Side-chain replacements in a minibinder designed against archaeal ribosomal protein eL31

The target was eL31, a protein of the archaeal large ribosomal subunit.

Target sequence: MAEKEVEMTISLREIVYVSRKRRSSAAVSLLRGKVARFMKVPSENVWIDDSVNRFIWKRGIEKPPRKLRVKILKLEEDNSAEVLLPDQA

Starting 90-residue binder: SKRELKREAEKIGEEYARLLKEAGKKYSVKEVKEIYREYQRQYNRKAMKLLEKFGFEDDKAFIMAVHDIGVEIIVAELRAFEAREARKHQ

The target site included W47, L75, L84, E3 and E82 on strands, E44 and D49 in loops, and D50, R54 and D78 in helices. The binder faced it with helices 2 and 3. All structures and outcomes here were computed, and no affinity was measured. Each candidate was made from, and compared with, the parent, the leading design at that point.

1. H67->M, in helix 3, was predicted to be severely damaging. The histidine had rested against target W47, and with methionine no reliable complex was modelled. A flexible thioether may have been a poor substitute for a flat, polar ring.

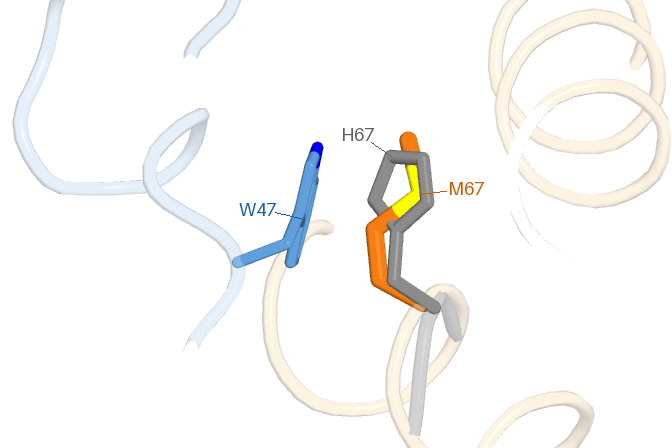
H67->M superimposed on the parent's pose beside target W47, with the old side chain gray, the new one orange and target residues blue. These views use one predicted model apiece and draw its polar contacts as dashes; only those that persist from model to model count as bonds in the text.

2. Q40->M and N44->R in helix 2, with V71->N and V75->T in helix 3, were predicted to be advantageous, giving a new parent. R44 kept the asparagine's contact with target W47 and added a salt bridge to target E82, a plausible but unisolated source of the gain. M40 lost the glutamine's faint contact with target D49, N71 newly grazed target W47, and T75 lay against target D50 as valine had. Binder Y36 lost its hydrogen bond to target D49.

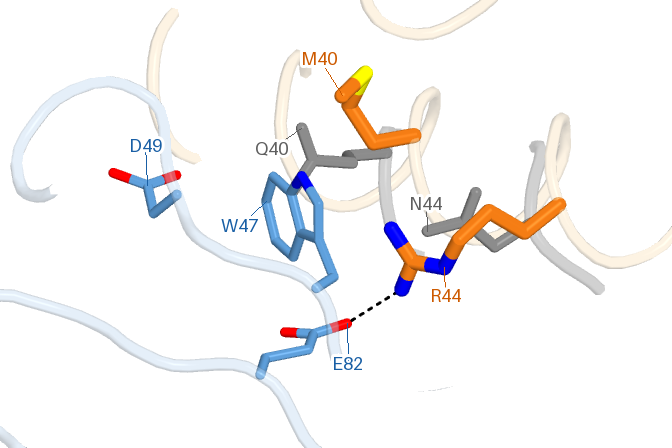
N44->R and Q40->M with target W47, D49 and E82.

3. The pair E34->R (helix 2) and I74->L (helix 3) was predicted to be advantageous and was carried forward. Neither position consistently touched the target before or after, so contacts did not explain the gain. Added positive charge may have suited the acidic site.

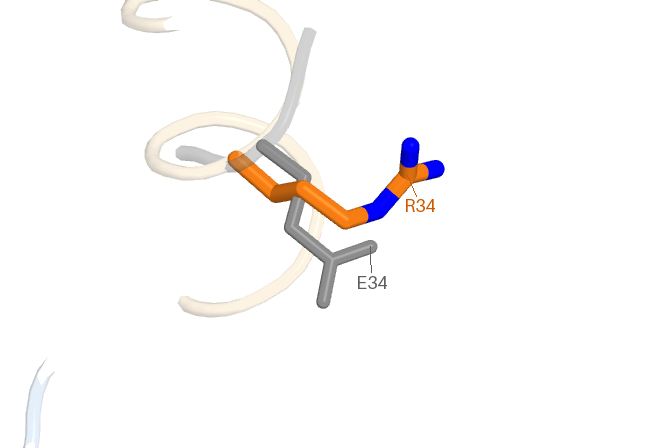
E34->R, with no target residue close enough to draw.

4. Severe damage was predicted for K60->N, I63->N, M64->Q and L78->K, all in helix 3. Binder K60, I63 and M64 had gathered around target E44, while L78 skimmed target D50. No dependable binding geometry emerged, possibly because polar amides removed both positive charge and nonpolar cover from that loop.

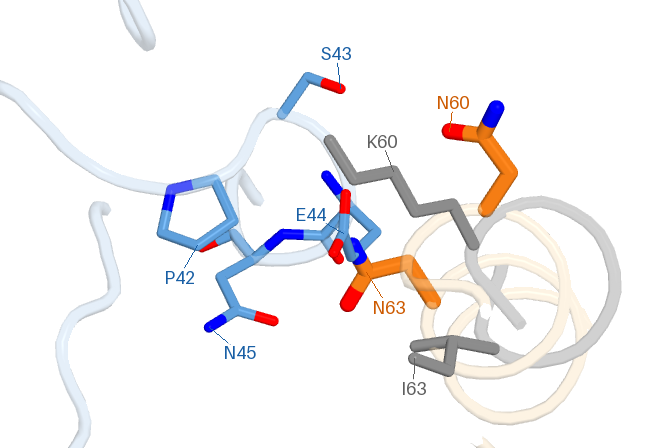
I63->N and K60->N superimposed on the parent's pose near target P42, S43, E44 and N45.

5. R37->Y, in helix 2, was predicted to be damaging. The arginine had lain against target W47 and D49 and hydrogen-bonded to target Q88. Tyrosine hydrogen-bonded to target D49 and reached target L84 but lost the W47 and Q88 contacts, and the salt bridge from binder E82 to target R54 disappeared. Arginine's reach and charge apparently fitted better.

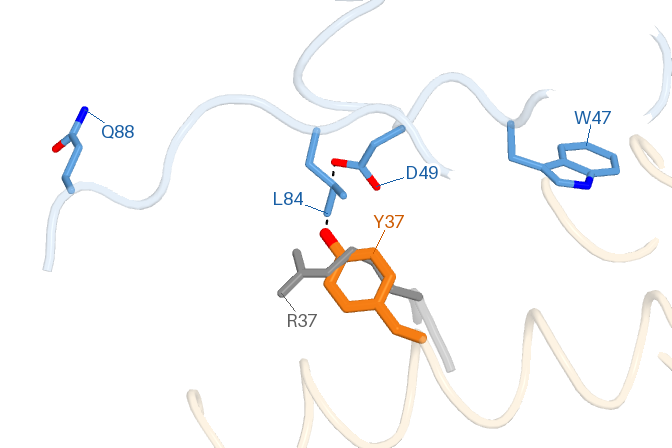
R37->Y with target W47, D49, L84 and Q88.

6. For R44->E, in helix 2, the prediction was severely damaging. The arginine had covered target W47 and paired with target E82, whereas the candidate could not be placed with confidence. Putting one carboxylate opposite another probably turned attraction into repulsion.

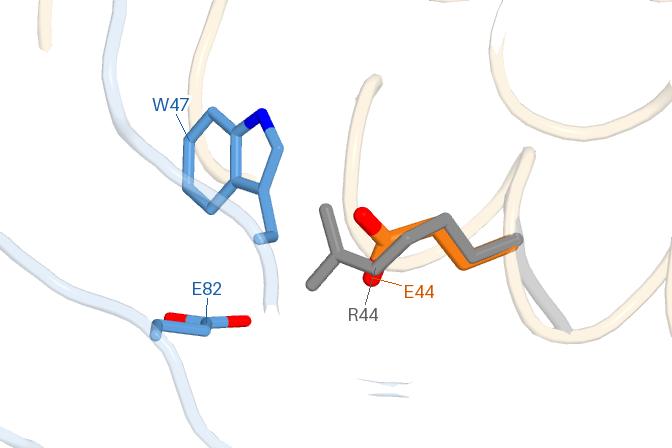
R44->E superimposed on the parent's pose beside target W47 and E82.

7. Y36->L (helix 2) with N71->A (helix 3) was predicted to be severely damaging. The tyrosine had spanned target W47 and D50, and leucine held neither. A71 sat more firmly against target W47 than asparagine had, but binder R79 stopped resting on target R54. Losing the large ring was a likely, though unproven, cause.

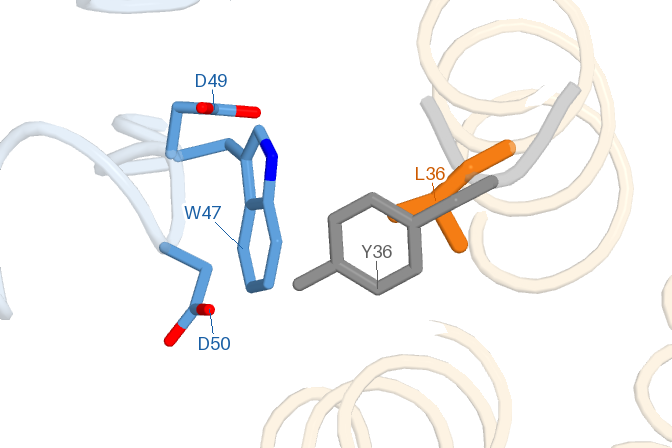
Y36->L with target W47, D49 and D50.

8. Together, H67->Y and E82->S in helix 3 were predicted to be severely damaging. Tyrosine brushed target E44 and N45 just as histidine did in this parent. Serine gave up binder E82's salt bridge to target R54, along with its unfavorable approach to target D50, and binder Y36 left D50. Either replacement could have been responsible.

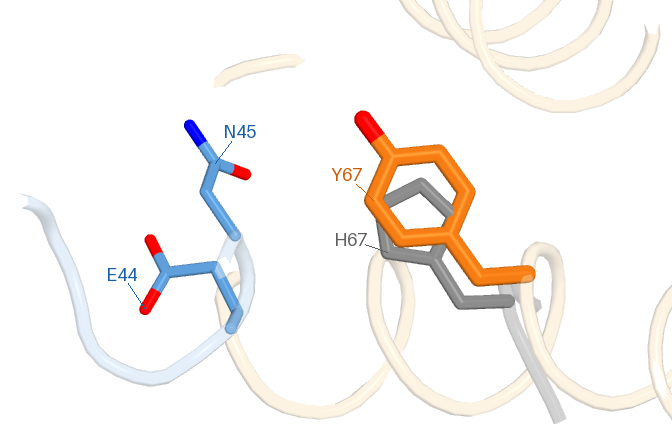
H67->Y with target E44 and N45.

9. M40->R, in helix 2, was predicted to be severely damaging. In this parent the methionine lay on target W47, a contact that arginine traded for a salt bridge to target D49. Binder Y36 and R79 also lost packing against target D50 and R54, respectively. The new ion pair apparently could not make up for the disturbed packing.

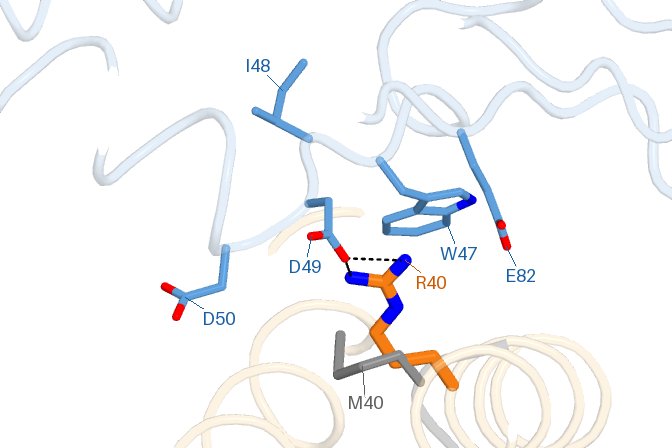
M40->R with target W47, D49 and D50.

10. Combining R37->M and R44->S in helix 2 with K60->H and M64->H in helix 3 was predicted to be severely damaging. The arginines had flanked target W47, K60 and M64 had met target E44, and the candidate found no credible pose. Loss of positive charge in both regions may have contributed.

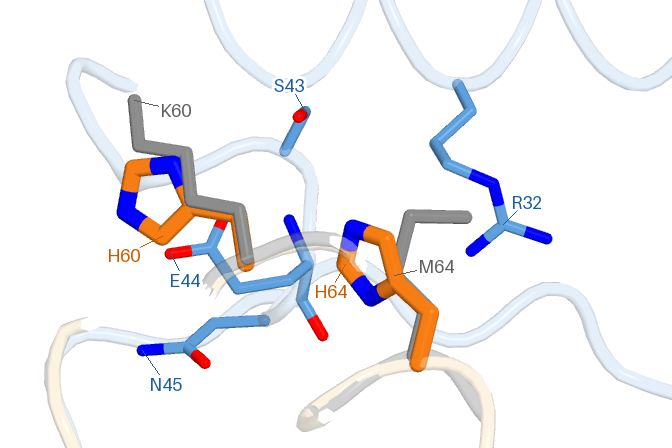
M64->H and K60->H superimposed on the parent's pose near target R32, S43, E44 and N45.

11. M48->R, in helix 2, was predicted to be advantageous, and this candidate became the parent. The methionine had made no lasting target contact, whereas arginine formed a salt bridge with target D78, already paired with binder R45. Binder H67 also gained a hydrogen bond to the backbone of target E44. Unlike at position 40, arginine here added an ion pair without displacing an existing contact, which may explain the benefit.

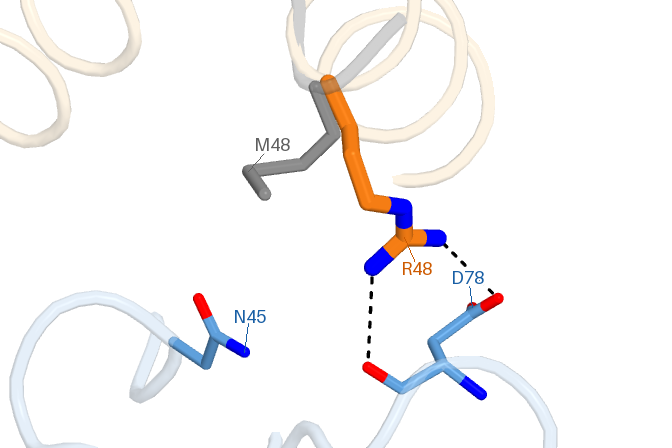
M48->R with target N45 and D78.

12. The prediction for R45->Q (helix 2) with K60->R, M64->L and E82->L (helix 3) was severely damaging. In the parent, binder R45, K60 and E82 formed salt bridges with target D78, E44 and R54, respectively, and M64 touched target R32 and E44. The candidate's placement was uncertain, and no single replacement could be blamed.

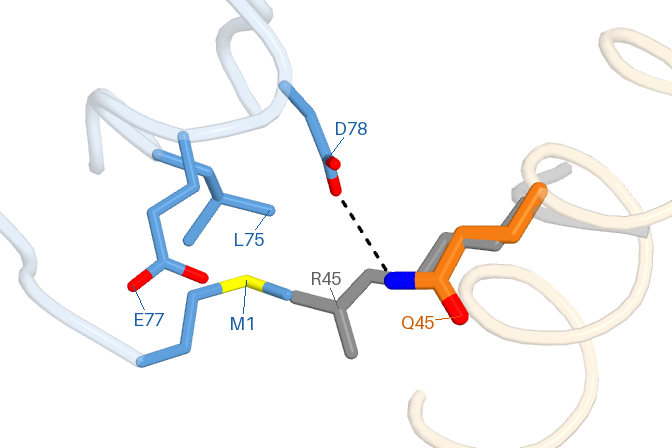
R45->Q with target M1, L75, E77 and D78.

13. R37->K (helix 2) and E82->D (helix 3) were jointly predicted to be severely damaging. Lysine left target W47 and D49 for target L84, the shorter aspartate no longer reached target R54, and binder Y36 came off target W47. Both replacements conserved charge, suggesting that side-chain length and shape also mattered.

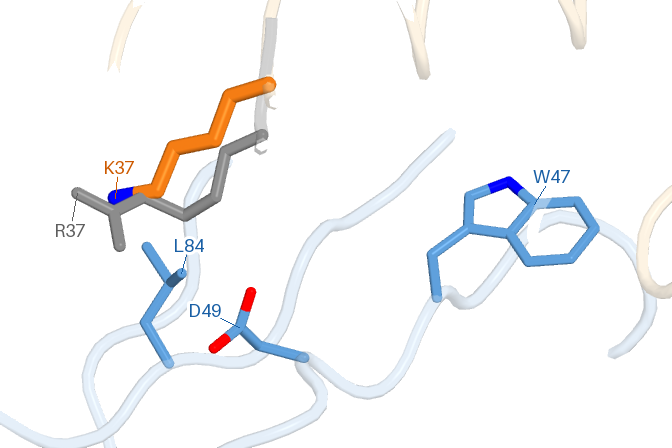
R37->K with target W47, D49 and L84.

14. R41->K (helix 2) with L78->V (helix 3) was predicted to be severely damaging. Lysine stayed against target L75 but lost the arginine's salt bridges to target E3 and E82, while valine lost the leucine's slight contact with target D50 and R54. Arginine's broad guanidinium group may span neighboring carboxylates better than a compact amine.

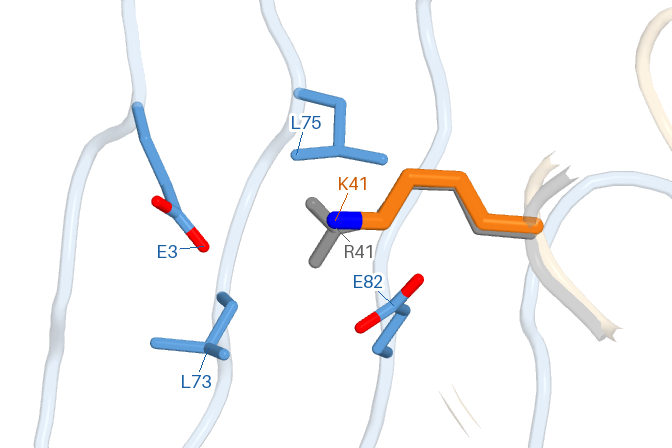
R41->K with target E3, L73, L75 and E82.

15. Severe damage was predicted when R37->K, R41->W and R48->M in helix 2 were joined by K60->A in helix 3. The latter three removed charges that had paired with target E3, E82, D78 and E44, and R37 had adjoined target W47 and D49. No trustworthy complex resulted, consistent with a broad loss of charge complementarity.

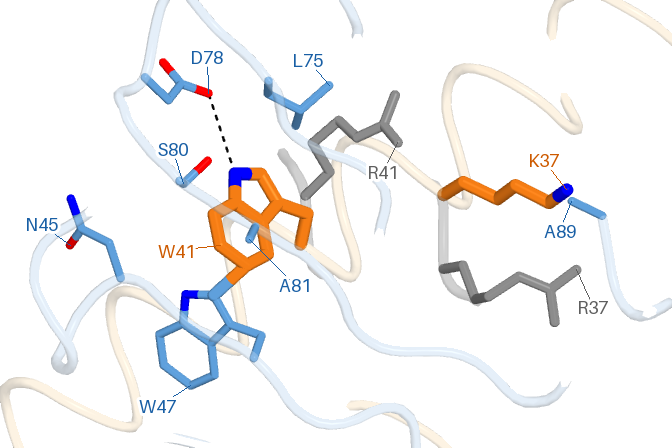
R41->W and R37->K with target residues including W47, L75 and D78.

16. R41->G (helix 2) plus K60->A (helix 3) was predicted to be severely damaging. Neither small residue could supply the former salt bridges, from R41 to target E3 and E82 and from K60 to target E44, and the binding mode was unresolved. Glycine may also have destabilized the helix.

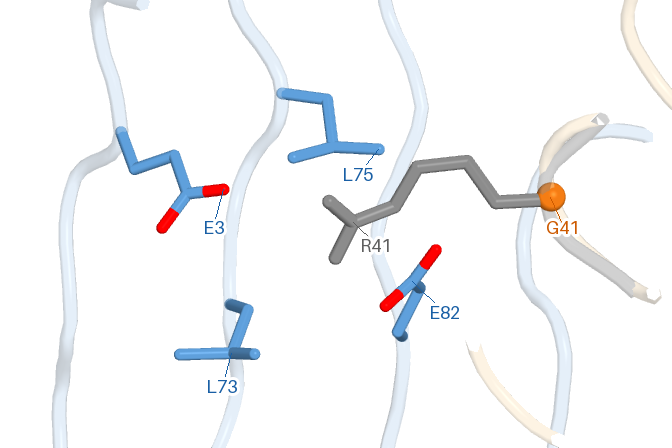
R41->G superimposed on the parent's pose near target E3, L73, L75 and E82.

17. With R41->N (helix 2) and K60->F (helix 3), the predicted effect was severely damaging. An amide and an aromatic ring replaced the cations facing target E3, E82 and E44, and the candidate was not convincingly docked. Neutral bulk seemed no substitute for charge, although the two positions were not separated.

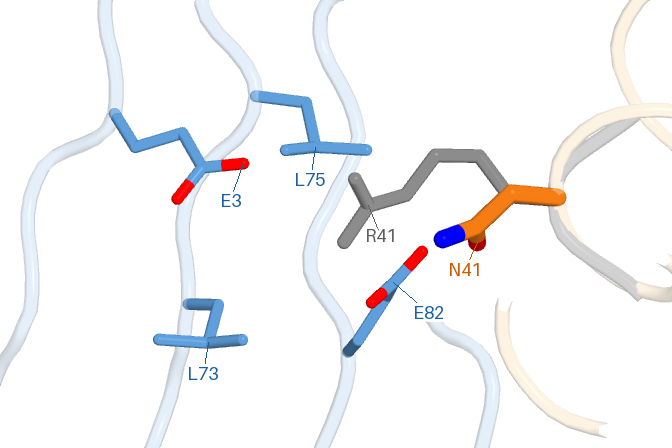
R41->N superimposed on the parent's pose near target E3, L73, L75 and E82.

18. E52->K, in helix 2, was predicted to be tolerated, with essentially no change, and the parent was retained. Neither side chain engaged the target, so extra positive charge was apparently not sufficient by itself. Binder H67 lost its hydrogen bond to the backbone of target E44 without evident cost.

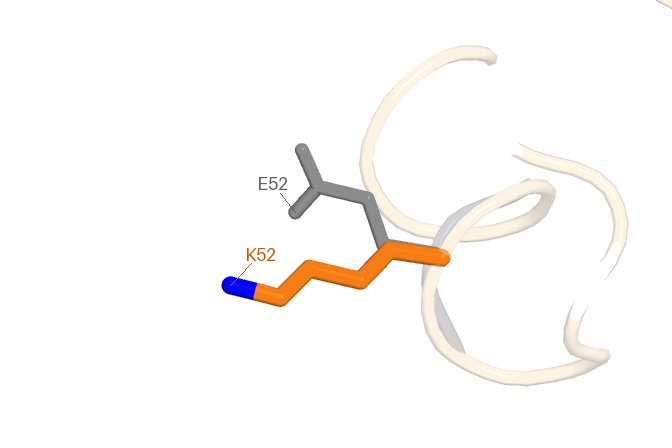
E52->K, with no target residue near enough to be shown.

The best design overall was candidate 11, carrying E34->R, Q40->M, N44->R, M48->R, V71->N, I74->L and V75->T. It was predicted to be far better than the start, with a confidently modelled interface.

Final sequence: SKRELKREAEKIGEEYARLLKEAGKKYSVKEVKRIYREYMRQYRRKARKLLEKFGFEDDKAFIMAVHDIGNEILTAELRAFEAREARKHQ

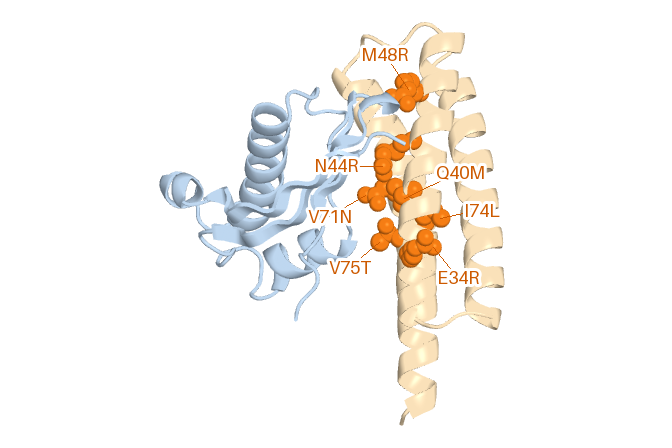
The final complex, with the target pale blue, the binder pale orange and side chains that differ from the start as orange spheres.

For this target, the predictions favored arginines along binder helix 2, positioned to meet carboxylates: R41 at target E3 and E82, R44 at target E82, and R45 and R48 at target D78. Around target W47 they favored close packing by aromatic Y36, nonpolar M40 and the long side chains of R37 and R44. On helix 3, they favored keeping K60, I63, M64 and H67 by target E44, with R79 and E82 paired to target D50 and R54, respectively.

Support was most direct for binder positions 37, 40, 44, 48 and 67, each changed alone; the other preferences came from combined replacements or modelled contacts. The predictions argued against tyrosine at 37, arginine at 40, an acid at 44 and methionine at 67. Less conclusively, they discouraged neutralizing the salt-bridging residues or shortening them, even with charge conserved.